# Nanobody design against RecO

The target was RecO, a DNA repair protein from Bacillaceae. The binding site was made up mainly of helix and loop residues, and offered tyrosine rings, exposed backbone and a few charged side chains.

Target sequence: DPDILMNIYEMKMLNVLGLHPILNQCSVCGSTDGLFSFSIREGGFICHRCIGKDPYHYKLSPSSVKLLRLFYYFDLARLGNISVKQETKEELKQVITAYYEEYSGLYLKTKKFLQSMEKFRNQI

Starting nanobody (VHH): EVQLVESGGGVVQPGGSLRLSCVASRIDIKDNQMAWYRQTPGNQRDWLATISSLGTLLYADSVKGRFTVSRDNAKNTVYLQMNSLRPEDTALYYCRDRSYNYWGQGTLVTVSS

Predicted complex (target, then binder):
């Protein structure tokens, strides 16, 4: 699925670019349990108890939470075939797009992004 | 062990300015997301500002236009320039390496006449 392949690439590139989202715990309280949303300003997941810290949080299904972690943390070579509901694809696209838009400057993003892509390709 | 050490806090009159520093050791912050937070007693830490690995600056509405975050990679240091300080800015201020989730010890800022 080309949309999912693009999302995987985008999540992996975040680490290369140094735009490390907090995906292993709530960005506010550190909790690892609960229902999670995504907060751009807090830089990652926020749990249901902390959503008041960001009124503009993005609601996420449990599937989207799991997939964002999977794409960010796990080896691409070990991923099997992945079937994703359209609603989940839209959640992933929305969050990934918003994160890139907010954390990369227009002109700095272009230069550093290209350098990072070259570095990433050279590591393969 | 990794350390983030904040400094530059103190007592200042309303309308005054302070510059906070956060010096990192045993970690290179060059390409990291660095952020500033503050905390009043009985409350969680509140996010104030972030400087991304790509140099993008983000600010909380409460401090936008008054606070400026910057980074000096040669000194492995992040700064928070605070202008037009108000009594409600009184708090313990923390530096955080958001990329690896390290926190500093905090530096106290008191704004009072």
């Amino acid at each position: 699925d080309p949309d999912i392949l693009m999302n995987i690439y985008e999540m992996k590139m975040l680490n290369v670019l140094g735009l490390h989202p907090i995906l292993n715990q709530c960005s506010v309280c550190g909790s690892t349990d609960g229902l999670f949303s995504f907060s751009i300003r807090e830089g990652g997941f926020i749990c249901h108890r902390c959503i008041g810290k960001d009124p503009y949080h993005y609601k996420l299904s449990p599937s989207s939470v799991k997939l964002l972690r999977l794409f960010y943390y796990f080896d691409l070579a070990r991923l099997g075939n992945i079937s994703v509901k359209q609603e989940t694809k839209e959640e992933l696209k929305q969050v990934i797009t918003a994160y890139y838009e907010e954390y990369s400057g227009l002109y700095l993003k272009t230069k550093k992004f290209l350098q990072s892509m070259e570095k990433f390709r050279n590591q393969i | 062990e990794v350390q983030l050490v904040e400094s530059g806090g103190g007592v200042v009159q309303p309308g005054g300015s302070l510059r906070l520093s956060c010096v990192a050791s045993r970690i290179d912050i060059k390409d990291n997301q660095m952020a500033w937070y503050r905390q009043t007693p009985g409350n969680q830490r509140d996010w104030l500002a972030t400087i991304s690995s790509l140099g993008t600056l983000l600010y909380a509405d409460s401090v936008k236009g008054r606070f400026t975050v910057s980074r000096d990679n040669a000194k492995n240091t992040v700064y928070l320039q605070m202008n037009s300080l108000r009594p409600e800015d009184t708090a313990l201020y923390y530096c955080r390496d958001r990329s690896y989730n390290y926190w500093g010890q905090g530096t106290l800022v008191t704004v009072s006449s």

Residues were numbered sequentially along each chain, not by an antibody scheme. All structures and binding outcomes here were predicted by computer, and none was measured.

In the starting model, the binder's Q33 in CDR1, S52, T56 and L58 in CDR2, and R98 in CDR3 gathered around target Y103. From the framework, W47 lay against target R41 and D46 formed a salt bridge with target K53. Each design was made from the best one so far, called the incumbent, and compared with it.

1. N101→D in CDR3 was predicted to bind much more weakly than the starting nanobody. The asparagine had only grazed target Q25, yet the aspartate variant could not be placed reliably on the target. The two side chains are nearly the same size, so the new negative charge may have been responsible, but so slight a contact did not explain the loss.

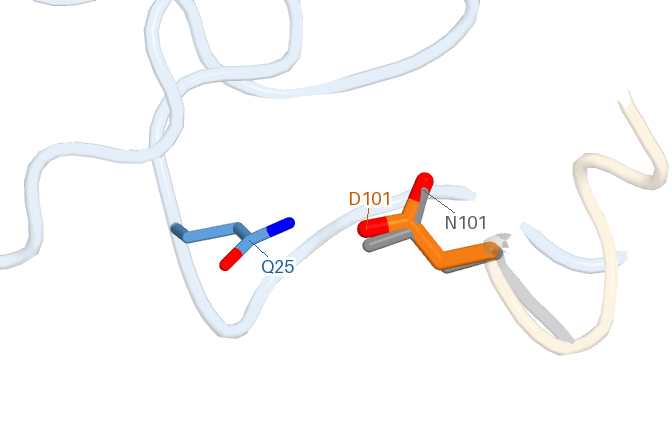
N101→D overlaid on the earlier pose near target Q25, with the old side chain in gray, the new one in orange and target residues in blue. Throughout, dashed lines are the polar contacts of just the one model drawn; the text goes by what most predictions agree on, which may be fewer bonds.

2. With R98→W in CDR3, predicted affinity decreased sharply. The arginine had hydrogen-bonded to target Y103 and the backbone of target R41 while resting against target E42. No dependable binding pose emerged with tryptophan, whose rigid, neutral ring probably could not replace arginine's reach and multiple hydrogen-bond donors.

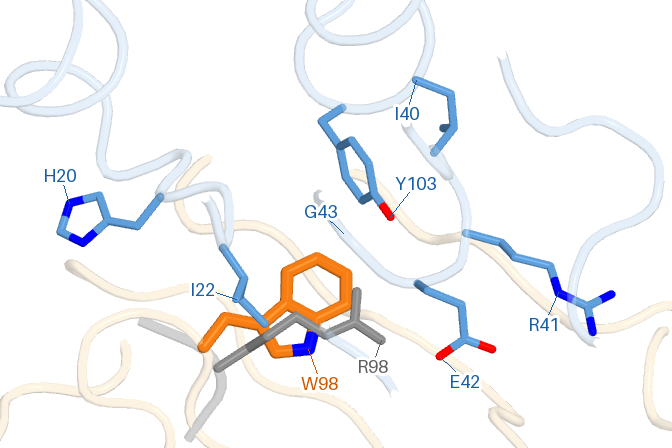
R98→W among target residues including R41, E42 and Y103.

3. L54→V in CDR2 was predicted to impair binding severely. The leucine had nestled against target L19 and S104, and the valine variant had no well-defined pose. Valine is also hydrophobic, but it is shorter and branches closer to the backbone, so it may have failed to reach this patch.

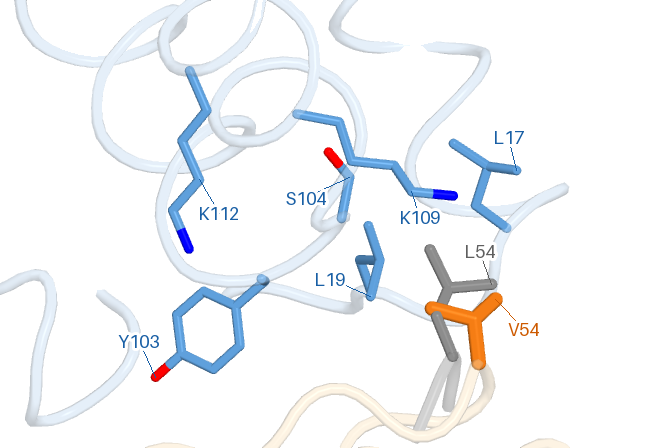
L54→V with target L17, L19, Y103 and S104.

4. The CDR2 mutation L58→V was predicted to bind worse than the incumbent. Leucine had leaned on target Y103. Valine touched both Y103 and E102 of the target, and the binder's T50 also came against Y103. These added contacts did not account for the decline, although the longer leucine may have fitted the ring better.

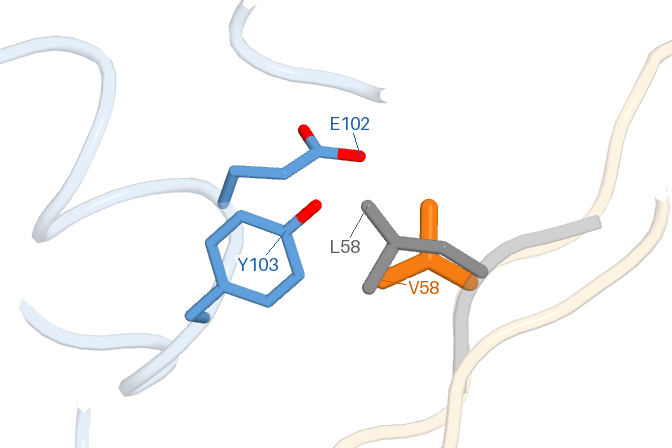
L58→V beside target E102 and Y103.

5. S99→D in CDR3 was predicted to be very harmful. The serine had sat against target H20 and hydrogen-bonded to it, whereas aspartate gave no convincing complex. A small neutral hydroxyl probably suited this spot better than a carboxylate, which is costly to remove from water.

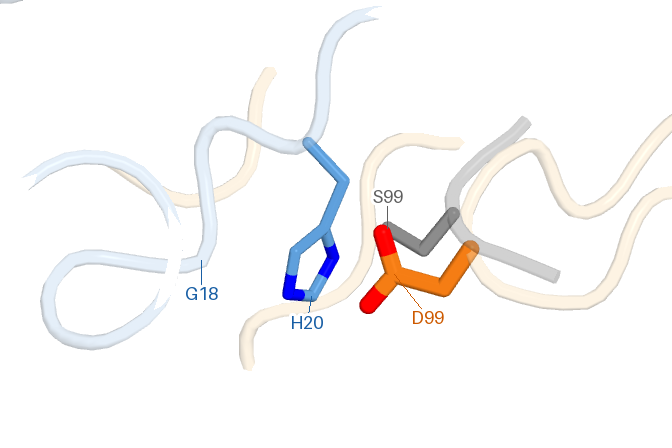
S99→D overlaid on the earlier pose, with target G18 and H20.

6. Predicted affinity fell steeply with S53→N in CDR2. Serine had hydrogen-bonded to the backbone of both target L17 and G18. Asparagine still lay against G18 but kept only the bond to L17. Elsewhere, binder Y37 gained a hydrogen bond to target E42, and binder S99 lost its bond to target H20. The larger amide seemed a poorer match for this stretch of backbone.

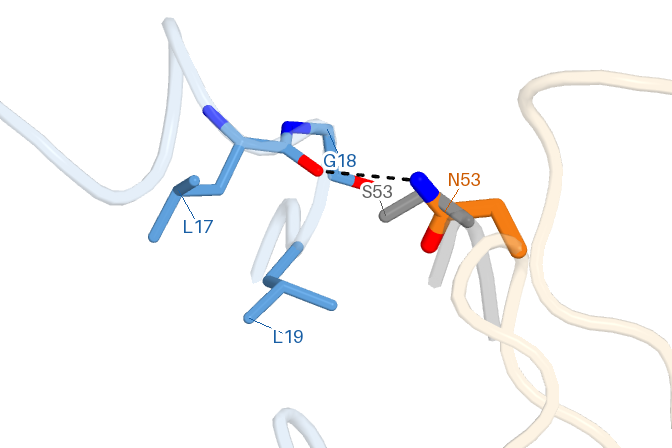
S53→N next to target L17, G18 and L19.

7. Q33→N in CDR1 was predicted to bind more tightly, and this design became the incumbent. The shorter amide kept the hydrogen bond to target Y99 and the contact with target Y103, but no longer lay against target L19. Binder Y37 gained a hydrogen bond to target E42, while binder S99 lost its bond to target H20. Both shifts had also accompanied the unfavorable S53→N, so they could not explain the gain alone. Asparagine may simply have fitted beside the two tyrosines with less crowding.

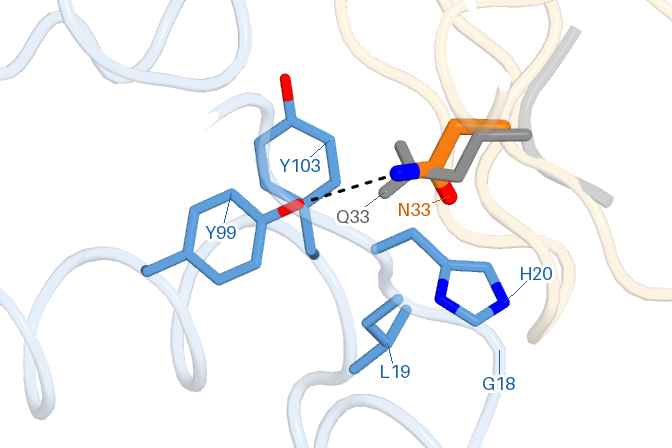
Q33→N with target L19, Y99 and Y103.

8. N101→K in CDR3, made on the incumbent carrying N33, was predicted to bind far worse. The asparagine's marginal contact with target Q25 again offered little explanation, and the lysine variant could not be docked with confidence. Since aspartate had also fared badly, this position may have needed a neutral residue, or asparagine may have supported the shape of the loop.

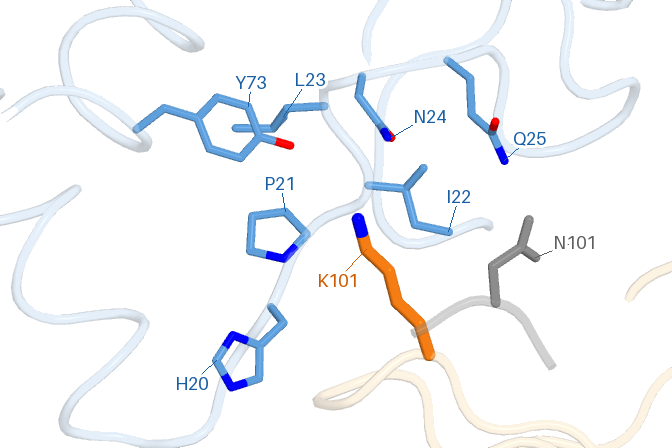
N101→K near target H20, I22, N24 and Q25.

9. S52→A in CDR2 caused a large decrease in predicted affinity. The serine had touched target Y103 and hydrogen-bonded to its backbone, and with alanine the binder's placement became uncertain. Because the mutation removed only the hydroxyl, that hydrogen bond was probably an important anchor.

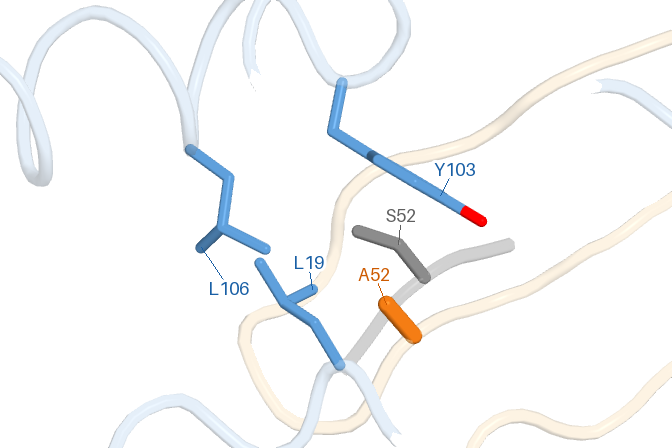
S52→A with target L19, Y103 and L106.

10. L58→Y in CDR2 was predicted to weaken binding greatly. Leucine's contact with target Y103 gave way to a model with no reliable pose, perhaps because the new ring was too bulky. Taken with the milder loss for valine, this suggested that leucine was close to the size and shape the site could accept.

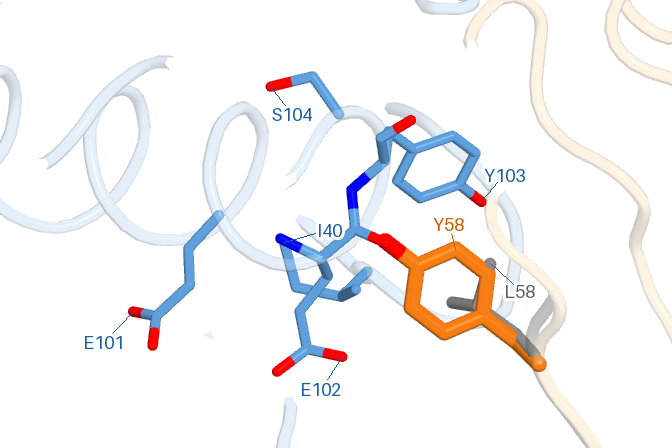
L58→Y overlaid on the earlier pose, with target I40, E102 and Y103.

11. The design with S53→Y in CDR2 was predicted to bind much more weakly. Serine had held its hydroxyl close to the backbone of target L17 and G18, and no trustworthy arrangement was found with tyrosine. Tyrosine also has a hydroxyl, but at the far end of a large ring, where it probably could not make the same bonds.

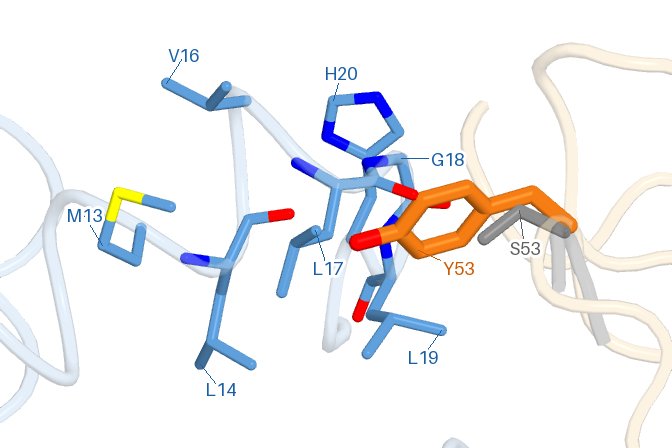
S53→Y overlaid on the earlier pose, with target L14, L17, G18 and L19.

12. N33→F in CDR1 was predicted to be strongly harmful. Phenylalanine stayed against target Y103 and reached target L19, but could not make asparagine's hydrogen bond to target Y99. Binder R98 also lost its hydrogen bonds to target Y103 and the R41 backbone, along with its contact with target E42, and bonded to the backbone of target G43 instead. The ring thus appeared to cost a polar contact of its own and to disturb another anchor.

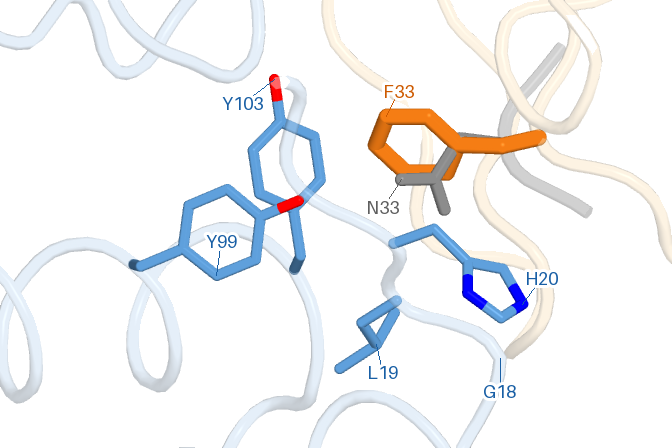
N33→F with target L19, Y99 and Y103.

13. R96→E in CDR3 was predicted to impair binding heavily. Arginine had hydrogen-bonded to the backbone of target S27, and the glutamate variant settled into no clear pose. Glutamate is shorter and cannot donate a hydrogen bond to a backbone carbonyl, and it may also have been repelled by nearby target E42.

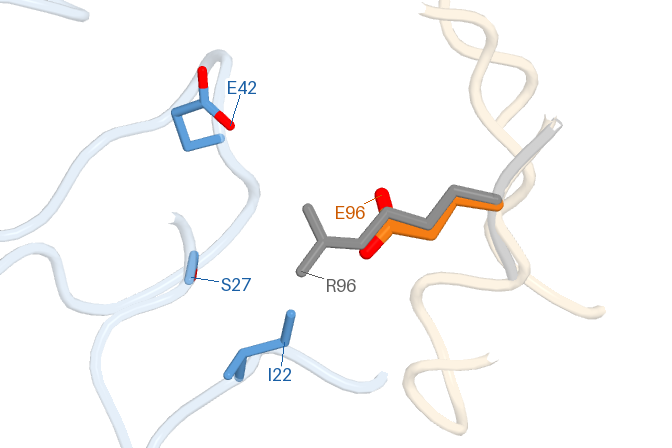
R96→E overlaid on the earlier pose, with target I22, S27 and E42.

14. Predicted affinity increased with N32→Y in CDR1, which joined N33 in the new incumbent. Asparagine had only brushed target G18, whereas tyrosine rested against target H20. Binder S99 also regained its hydrogen bond to that histidine. The aromatic ring plausibly added useful contact surface and steadied the histidine for its other partner.

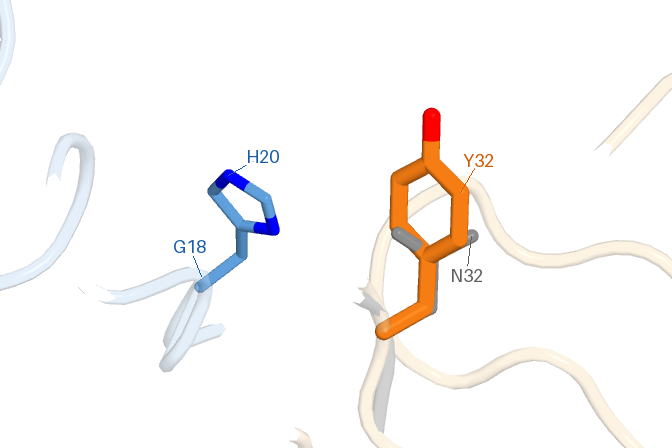
N32→Y beside target G18 and H20.

15. S53→K in CDR2 was predicted to bind far worse than the incumbent carrying Y32 and N33. Serine had still been bonded to the backbone of target L17 and G18, but lysine yielded no credible complex. There was probably too little room for a long, charged side chain.

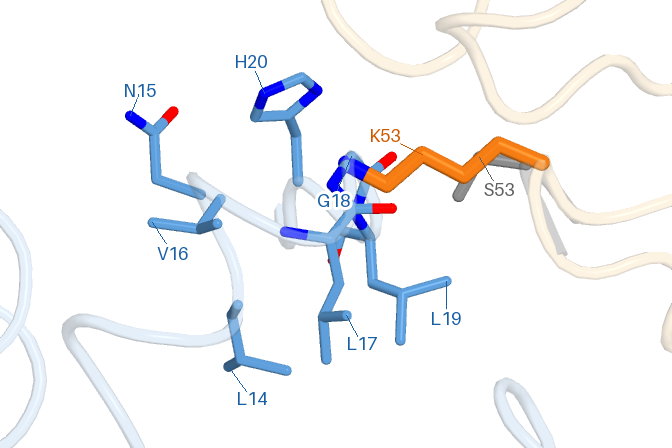
S53→K overlaid on the earlier pose, with target N15, L17, G18 and L19.

16. S53→D in CDR2 lowered predicted affinity sharply. The pose was again unresolved, and a charged aspartate could not be expected to donate a hydrogen bond to the target backbone at L17 and G18 as serine could. Amide, aromatic, basic and acidic replacements had all fared badly, which pointed to a need for serine's small size and short-reaching hydroxyl.

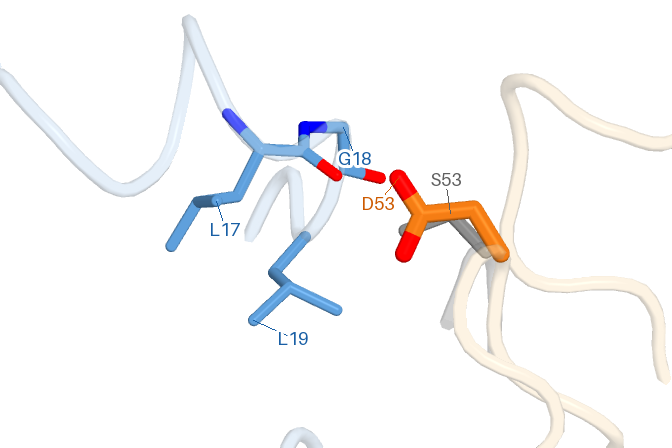
S53→D overlaid on the earlier pose, with target L17, G18 and L19.

The best design overall was design 14, which carried N32→Y + Q33→N. It was predicted to bind much more tightly than the starting nanobody, and its interface was modelled with moderate confidence.

Final sequence: EVQLVESGGGVVQPGGSLRLSCVASRIDIKDYNMAWYRQTPGNQRDWLATISSLGTLLYADSVKGRFTVSRDNAKNTVYLQMNSLRPEDTALYYCRDRSYNYWGQGTLVTVSS

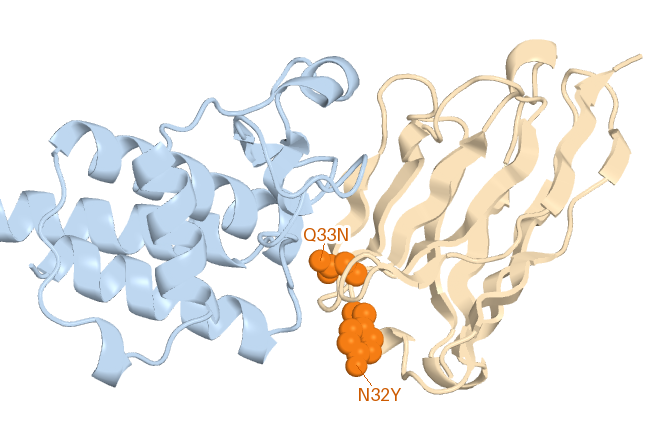
The whole final complex, with the target in pale blue, the binder in pale orange and the side chains changed from the start as orange spheres.

The predictions favored a binder that surrounded target Y103 and hydrogen-bonded to exposed backbone. In CDR1, they preferred an aromatic tyrosine at position 32 against target H20, and a short amide at 33 bonded to target Y99. In CDR2, they favored serines at 52 and 53 for backbone hydrogen bonds, with leucines at 54 and 58 against target L19 and Y103, respectively. In CDR3, they favored arginines at 96 and 98 reaching the backbone of target loops, serine at 99 beside target H20, and neutral asparagine at 101. Binder T56 and framework residues Y37, R45, D46 and W47 also made contacts but were never varied.

The changes to avoid, according to the predictions, were larger or charged residues at binder position 53, loss of the hydroxyl at 52, valine in place of either leucine, aromatic rings at 33, 58 or 98, acidic residues at 96 or 99, and either charge at 101.